# Nanobody edits at the surface of ADP-ribosylation factor-like protein 3

The nanobody covers a surface formed largely by the C-terminal part of ADP-ribosylation factor-like protein 3 from Araneoidea spiders. Strands and helices lay out a patch of nonpolar side chains there, accompanied by charged residues and the end of the chain.

Target sequence: MSVLLNAAENKWKACMIVGGCAVVGISAYTFYSYYQNKRRMIDEGFEDISIIDDSVKKILVLGLSGAGKSTFLCQLSLSENNSMLPDNSGGLNVVSVHCKKGRVLNFSEMGGSENIRMYWYNFVQDTDLLIYIVDSTDEHRLAESVKELRILTACDKLKKTPIIILANKQDLQNAASPESIAAAFGIPELSRQNKIAVFPLEMPPDSDGVSQSVLKVKKIAIDLCLGK

Starting nanobody, numbered sequentially along the chain rather than by an antibody scheme: EVQLQASGGGLVQAGGSLRLSCAASRSLFRSAWFGWYRQAPGKQRELVASIIGDDAKNYPDSVKGRFAISRDNAENTVYLQMNSLKPEDTAVYYCNTFTSSGRDFWGQGTQVTVSS

This is the structural model for those sequences.
């Protein structure tokens, strides 16, 4: 067996282990969020106490199969200072990011296979941020990826929701540029309805730790959902 | 109080530059999203620059490399630097913010006219 096959297998096994422990992580994050809320209330200068009580934000992570949704959640979970346990069953995977004032961002992934995409519409209700991940190397399915996002944005449930398109796999030489991805999605037209932006993402399998691009997206999500 | 105030428009010759300013109230400047839009007569309003946080910037191809958005946290102001202006950039320019509570705020428009 090549050394490359062994390295990929090890990283996949690590992601599967993290996914299998999601239930424990969700429970721990719920308790930690409550404790942090009590400790950090004073630090931020509040105008409205109800903001603290309603400070769980829903971030939906969508994209076609193979776009990199699970890898993104896995790296996001590694960036947190707790045991992270995304569900790896192909249903809803959730990773919680804990912020100041006990505020929490819940990143929820849904599967991107054709059979599961029909249910995306049912889960966009009350979404505070939509993250849409695109495989920048998958020219054959780019039109399909565009079509699926267009179906979602036609939905009244997303009319006011900001959208971040992540042009993934930018570490690969054949990846379409973020600009080419933006052009394919027709960003000028979508921008009339939604606050929308395109950012690069890369998560090379042989890198140590969490990609800087994932950390940037985490910061963008915090800023958009919670303000500066 | 005035929450968003755009300024800096004017008449300029093709190839010239302008810098638009959008001053925001301190509370509104805490918003992460700021965008510049333009609307030419008979056309739909279009986004020409956006910034999320301090440095996550996006531009459509029509202005990329010519326009630059920035924010100055000390002055509570967002800027649009417009270089290499073309007659087709003639429009009313609007600044916009979107708060985490979901409220959308628009500045007054400022006219930019680029003569050939």
């Amino acid at each position: 067996m090549s050394v490359l096959l062994n390295a990929a297998e090890n990283k996949w096994k690590a992601c599967m282990i993290v996914g299998g422990c999601a239930v424990v992580g969700i429970s721990a994050y719920t308790f930690y969020s409550y404790y942090q809320n009590k400790r950090r209330m004073i630090d931020e200068g509040f105008e409205d106490i109800s903001i603290i009580d309603d400070s769980v934000k829903k971030i939906l992570v969508l994209g076609l199969s193979g776009a990199g949704k699970s890898t993104f959640l896995c790296q996001l979970s590694l960036s947190e200072n707790n045991s992270m346990l995304p569900d790896n069953s192909g249903g809803l995977n959730v990773v919680s990011v804990h912020c100041k004032k006990g505020r929490v961002l819940n990143f929820s992934e849904m599967g991107g296979s054709e059979n599961i995409r029909m249910y995306w519409y049912n889960f966009v209700q009350d979404t505070d941020l939509l993250i849409y991940i695109v495989d920048s190397t998958d020219e054959h399915r780019l039109a399909e990826s565009v079509k699926e996002l267009r179906i979602l944005t036609a939905c009244d449930k997303l009319k006011k929701t900001p959208i971040i398109i992540l042009a993934n796999k930018q570490d690969l030489q054949n990846a379409a540029s973020p600009e080419s991805i933006a052009a394919a999605f027709g960003i000028p037209e979508l921008s009339r309805q939604n606050k929308i932006a395109v950012f690069p993402l890369e998560m090379p399998p042989d890198s140590d730790g969490v990609s800087q691009s994932v950390l940037k997206v985490k910061k963008i999500a915090i800023d958009l959902c919670l303000g500066k | 109080e005035v929450q968003l105030q755009a300024s800096g428009g004017g008449l300029v010759q093709a190839g010239g530059s302008l810098r638009l300013s959008c001053a925001a109230s301190r509370s509104l400047f805490r918003s992460a999203w700021f965008g510049w839009y333009r609307q030419a007569p008979g056309k739909q309003r279009e986004l020409v620059a956006s910034i999320i946080g301090d440095d996550a910037k996006n531009y459509p191809d029509s202005v990329k490399g010519r326009f630059a958005i920035s924010r100055d946290n000390a002055e509570n102001t967002v800027y649009l630097q417009m270089n290499s202006l073309k007659p087709e950039d003639t429009a009313v320019y609007y600044c916009n913010t979107f708060t985490s509570s979901g409220r959308d705020f628009w500045g007054q428009g400022t006219q930019v006219t680029v003569s050939s």

All structures and effects described here come from computation, and none has been measured. Each mutant is made from, and compared with, the best design so far, called the parent. Edited positions always belong to the binder, and the residues they contact belong to the target.

(1) N58Q lengthens a CDR2 amide that rests against target A197 and hydrogen-bonds to the backbone of V198. The edit is expected to enhance affinity, and this mutant becomes the parent. Glutamine keeps both interactions, while binder W33 gains contact with target P162, A197 and L224, and binder R71 moves away from the like-charged target K228. The longer side chain may let the binder settle more favorably.

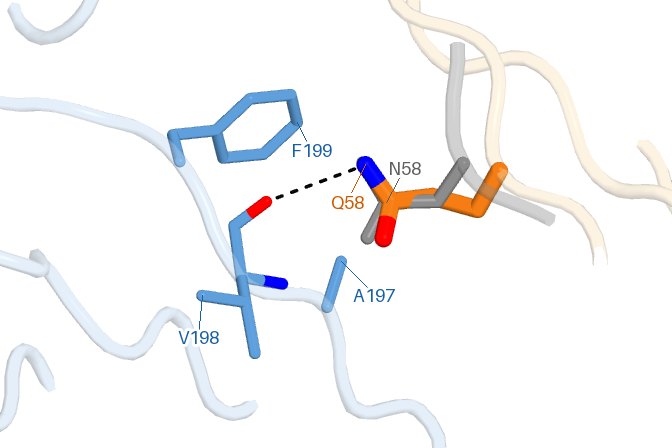
N58Q beside target A197, V198 and F199, with the old side chain gray, the new one orange and target residues blue. Only one of the repeated predictions is pictured each time, with dashes for its possible hydrogen bonds; the text goes by what most predictions agree on, which may be fewer bonds.

(2) A56S adds a hydroxyl to a CDR2 alanine lying against target F199 and I220. Predicted affinity is essentially unchanged, so the parent stays. Serine retains F199 but loses I220, and binder R71 again approaches target K228. A small polar group seems tolerable here, though it finds no hydrogen-bond partner.

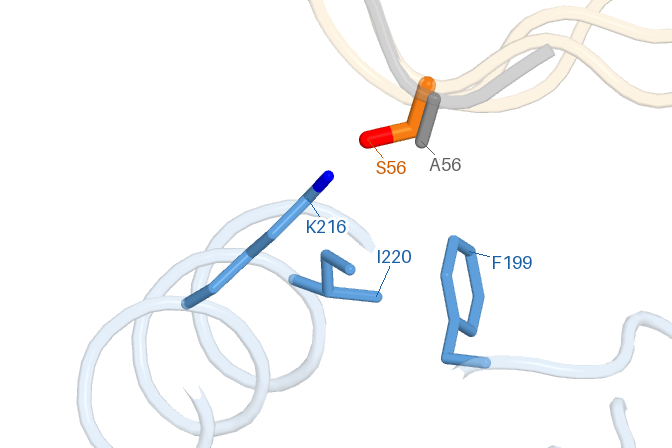
A56S with target F199, K216 and I220.

(3) W33V shrinks the CDR1 tryptophan that spans target P162, I164, K195, I196, A197 and L224. The result is a large predicted loss. The mutant cannot be placed on the target with confidence, probably because valine, although nonpolar, covers far less surface than an indole ring.

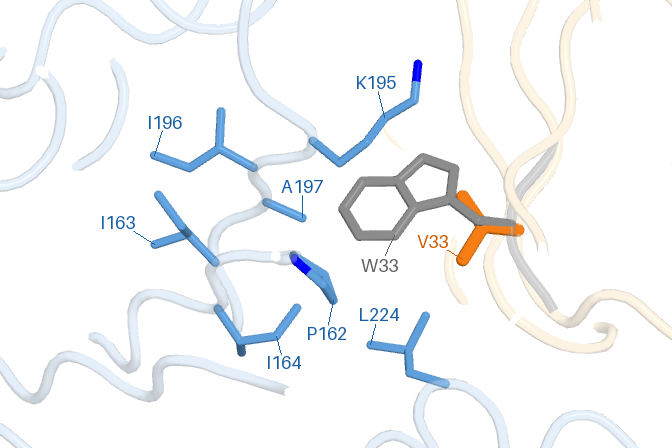
W33V laid onto the parent's pose, near target P162, I164, K195, A197 and L224.

(4) I52M and S100Y replace a CDR2 isoleucine touching target F199, I220 and L224 and a CDR3 serine touching C225 and L226. Together they are expected to reduce affinity greatly. Methionine reaches additionally to I164, I196 and A197, and tyrosine hydrogen-bonds to target D54. However, the binder moves, and its W33 loses target P162, I196 and A197. The new side chains may win their contacts at the expense of the overall fit.

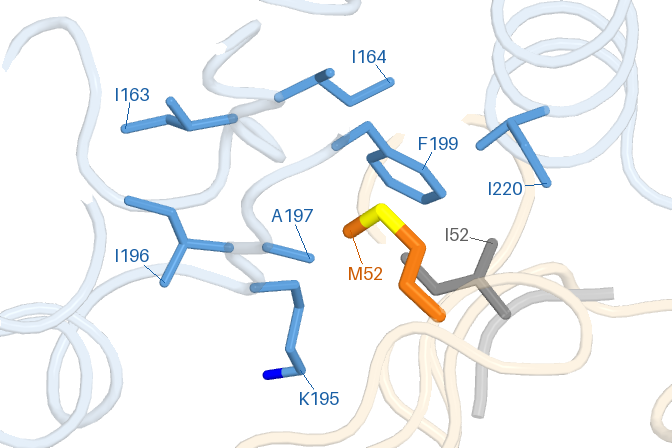
I52M among target I164, I196, A197, F199 and I220.

(5) F98Y and G102V both alter CDR3, where the phenylalanine meets target K160, P162 and K195 and the glycine grazes K160. A large loss of affinity is predicted. Tyrosine keeps P162 and K195, valine finds no stable partner, and the binder changes position, again loosening the hold of its W33. Either the added hydroxyl or the loss of a flexible glycine could be responsible.

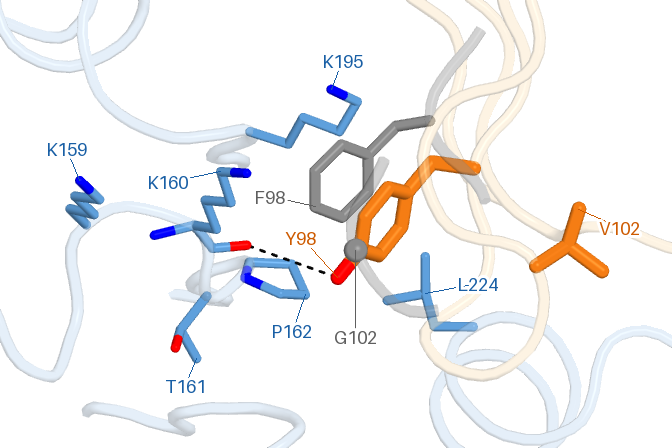
F98Y and G102V near target K160, P162, K195 and L224.

(6) I52L moves the branch point of the side chain contacting target F199, I220 and L224, while G102D puts an acid in place of the glycine near K160. This mutant is expected to have much lower affinity. In the repositioned complex, leucine exchanges F199 for I164 and A197, and binder W33 loses target P162, A197 and L224. Aspartate forms no salt bridge with K160, so the apparent charge match goes unrealized.

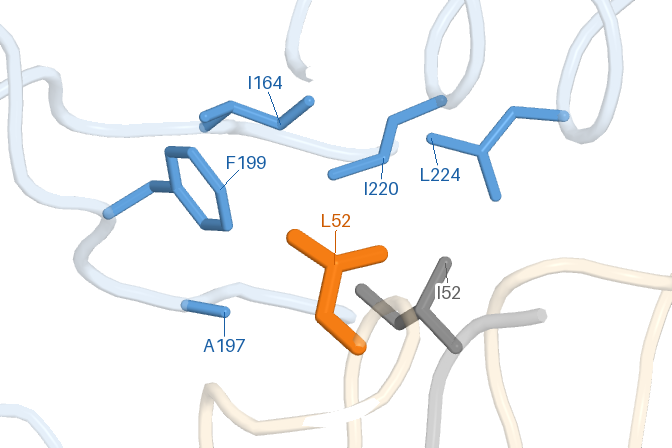
I52L with target I164, A197, F199, I220 and L224.

(7) G102Y enlarges the glycine that brushes target K160, and D104R reverses the charge of a CDR3 aspartate salt-bridged to K195. The predicted loss is large, and no reliable binding arrangement emerges. Arginine would face a lysine of like charge and tyrosine could distort the loop, but these effects cannot be separated.

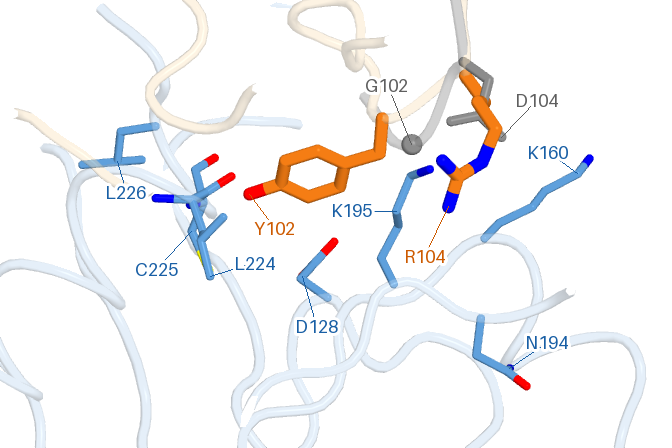
G102Y and D104R laid onto the parent's pose, near target D128, K160, N194 and K195.

(8) G102Q changes only the glycine, with its faint contact to target K160. This edit is expected to reduce affinity sharply. Glutamine lies against K160 and hydrogen-bonds to the backbone of T127, while binder W33 loses target P162 and binder L47 loses target S191. Since V, D and Y here also accompanied large predicted losses, glycine may permit a loop shape that other residues disfavor.

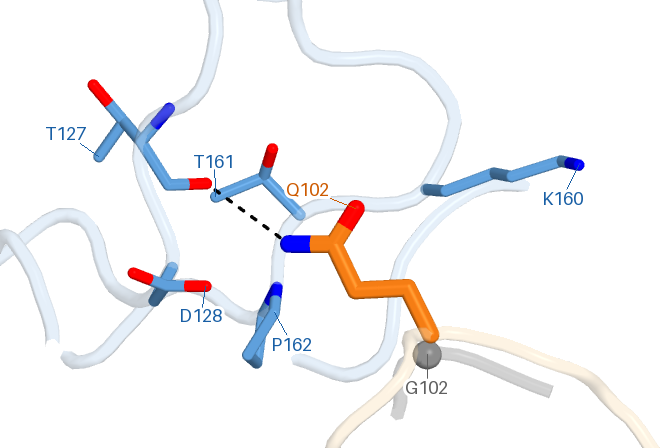
G102Q beside target T127, D128 and K160.

(9) R30Y replaces a CDR1 arginine hydrogen-bonded to the backbone of target K228, and D104S removes the acid paired with K195. The pair gives a predicted loss, though a milder one than those above. Tyrosine holds K228 through a bond between backbones, whereas serine scarcely reaches K195. The missing salt bridge is a plausible cause, although the tyrosine may contribute.

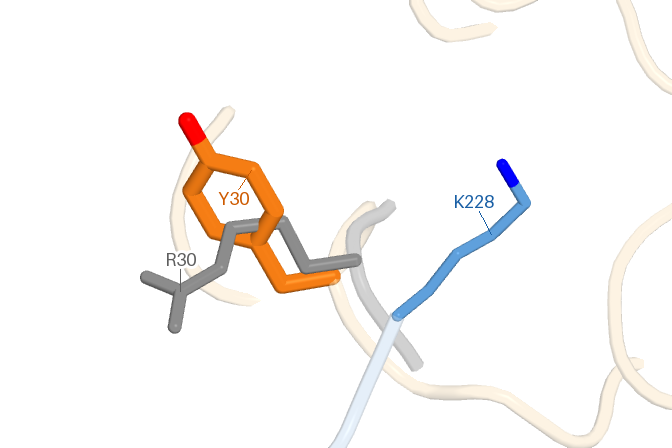
R30Y next to target K228.

(10) I52T puts a smaller, polar residue where isoleucine meets target F199, I220 and L224. Affinity is expected to fall steeply, and the model yields no dependable placement. Threonine keeps the branched shape but offers less hydrocarbon and brings a hydroxyl to a nonpolar patch, which probably explains the result.

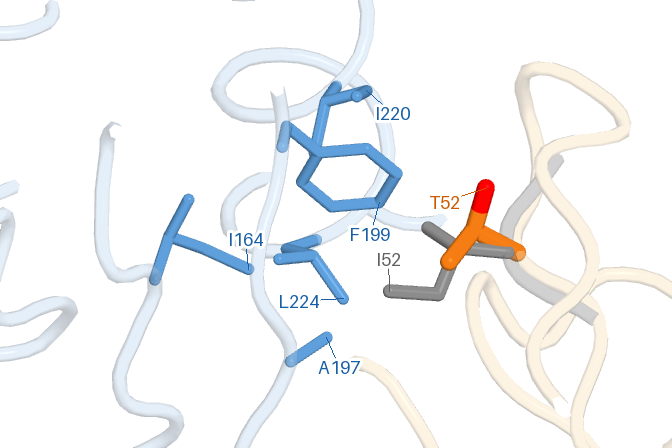
I52T laid onto the parent's pose, near target F199, I220 and L224.

(11) R30K swaps the arginine bonded to the backbone of target K228 for another base, and G53S adds a side chain to a CDR2 glycine just touching D223. The outcome is a predicted gain, and both edits join N58Q in the new parent. Lysine bonds to K228 backbone to backbone, and serine forms a hydrogen bond with D223. That bond is an attractive explanation, but neither edit is tested alone. Binder W33 loses target P162, I196 and A197, and binder R71 again nears target K228, so these shifts need not signal a poorer design.

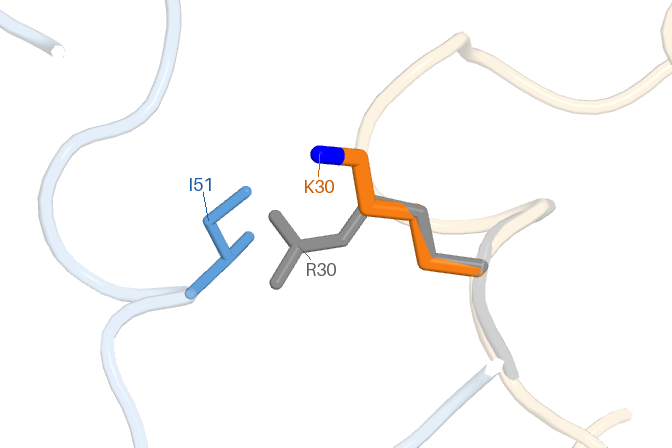
R30K with target I51, the old binder laid onto the new pose.

(12) W33Q replaces the tryptophan, which in this parent lies against target K195. A large predicted loss follows, with no trustworthy model of the complex. Polar glutamine fares like nonpolar valine, suggesting that the broad ring matters even when it has few close partners.

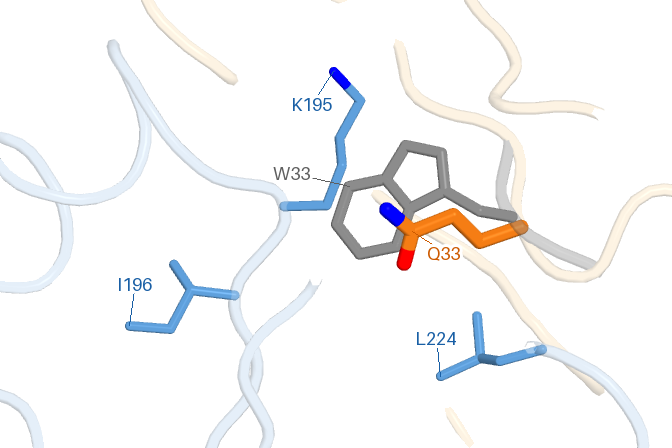
W33Q laid onto the parent's pose, near target K195, I196 and L224.

(13) S101R introduces a long, basic side chain at a CDR3 serine that skims target K57. It is expected to reduce affinity substantially. Arginine forms a salt bridge with target D54, but binder S100 loses its hydrogen bond to target K57 and its contact with L226, and binder I52 loses target I220. The new ion pair apparently cannot repay the disturbance.

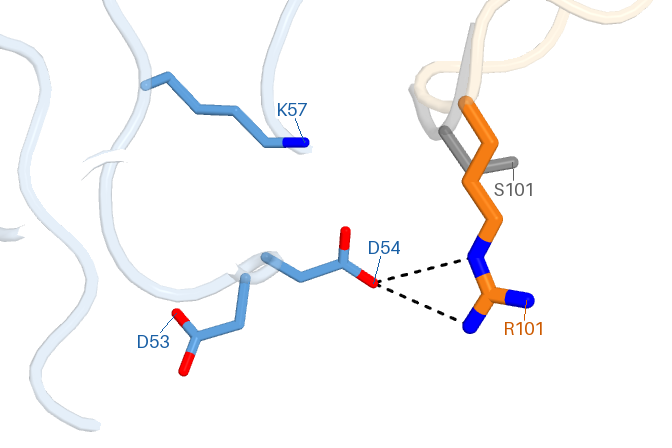
S101R near target D53, D54 and K57.

(14) I52L alters the isoleucine against target F199, I220 and L224, this time alongside N96R, at a CDR3 asparagine in marginal contact with K195. The mutant shows a large predicted loss and has no well-defined position on the target. Leucine may fit the patch poorly, or arginine may be repelled by K195.

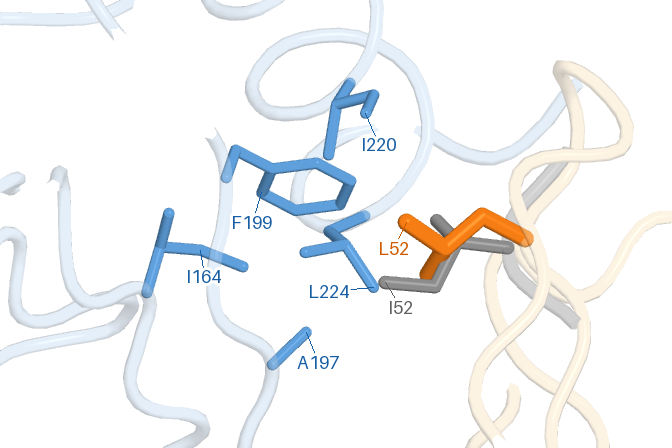
I52L laid onto the parent's pose, near target I164, F199, I220 and L224.

(15) S31E changes a CDR1 serine at the edge of target K228, and G102I changes the glycine at the edge of K160. Predicted affinity drops markedly. Glutamate makes no salt bridge, isoleucine has no lasting contact, and the binder shifts, with its S100 losing target K57 and C225. This fits a need for glycine at 102, leaving the effect of S31E unknown.

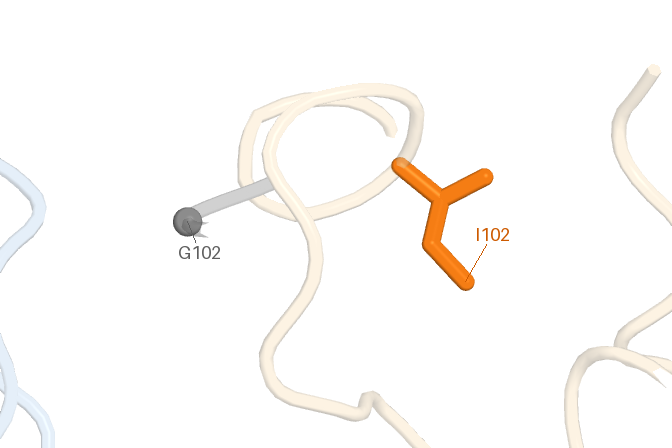
G102I with the old binder laid onto the new pose and no target residue close enough to draw.

(16) S53G removes the serine hydrogen-bonded to target D223. S100G removes another, which touches C225 and L226 and bonds through its backbone to K57. The combination is expected to reduce affinity severely. Both glycines make only glancing contact, so the lost hydrogen bonds and packing probably account for the result, in unknown shares.

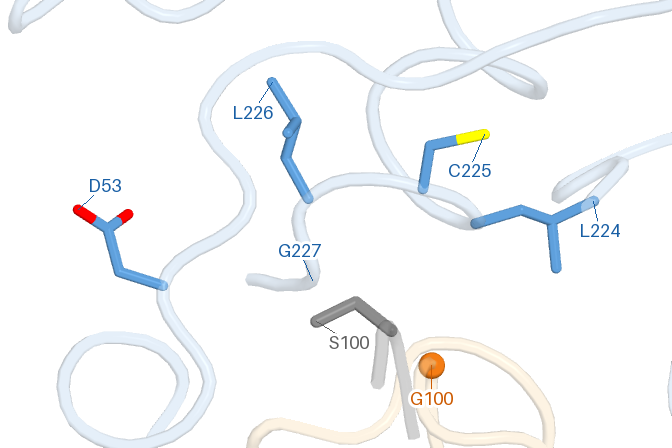
S100G near target L224, C225, L226 and G227.

(17) K30Y replaces the lysine whose backbone bonds to that of target K228, and G102D replaces the glycine bordering K160. The predicted loss is large. Tyrosine preserves the backbone bond and adds packing against K228, but aspartate has no consistent partner, and binder S100 loses its bond to target K57. The other mutants at 102 make G102D the likelier cause, without clearing the tyrosine.

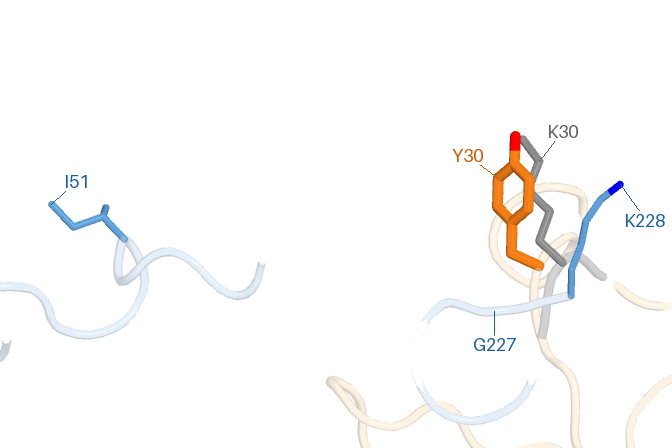
K30Y with target I51, G227 and K228.

The best design is mutant 11, which carries R30K, G53S and N58Q and is expected to have much higher affinity than the starting nanobody. Its interface is modelled with confidence.

Final sequence: EVQLQASGGGLVQAGGSLRLSCAASRSLFKSAWFGWYRQAPGKQRELVASIISDDAKQYPDSVKGRFAISRDNAENTVYLQMNSLKPEDTAVYYCNTFTSSGRDFWGQGTQVTVSS

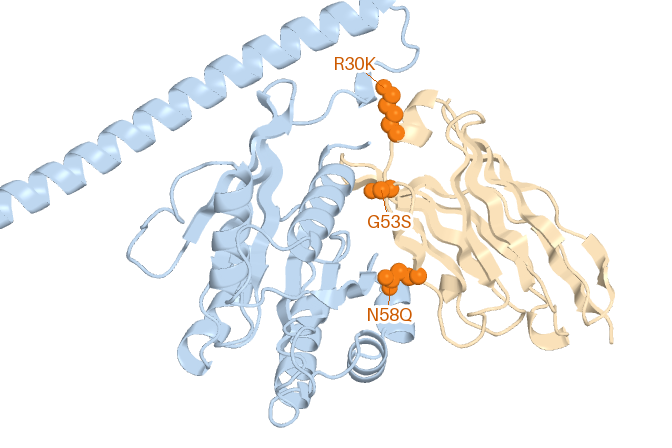
The final complex, with the target pale blue, the binder pale orange and the side chains that differ from the start as orange spheres.

The predictions favor a binder with a broad aromatic ring, W33, against target K195, and a branched nonpolar residue, I52, against target F199, I220 and L224. Around these they favor glutamine at 58 for target A197 and the V198 backbone, and serine at 53 for target D223, the latter gained together with lysine at 30. Position 56 accepts alanine or serine. In CDR3, the best design keeps F98 against target P162 and K195, a small serine at 100 by target C225 and L226, and an acid at 104 for target K195, although these positions are edited only in pairs. Salt bridges from binder D54 and K64 to target K228 and E179 remain untested.

The predictions argue against shrinking W33, making position 52 polar, putting arginine at 101, or replacing G102. An added hydrogen bond or salt bridge appears to be worth little on this surface if it unsettles the contacts already in place.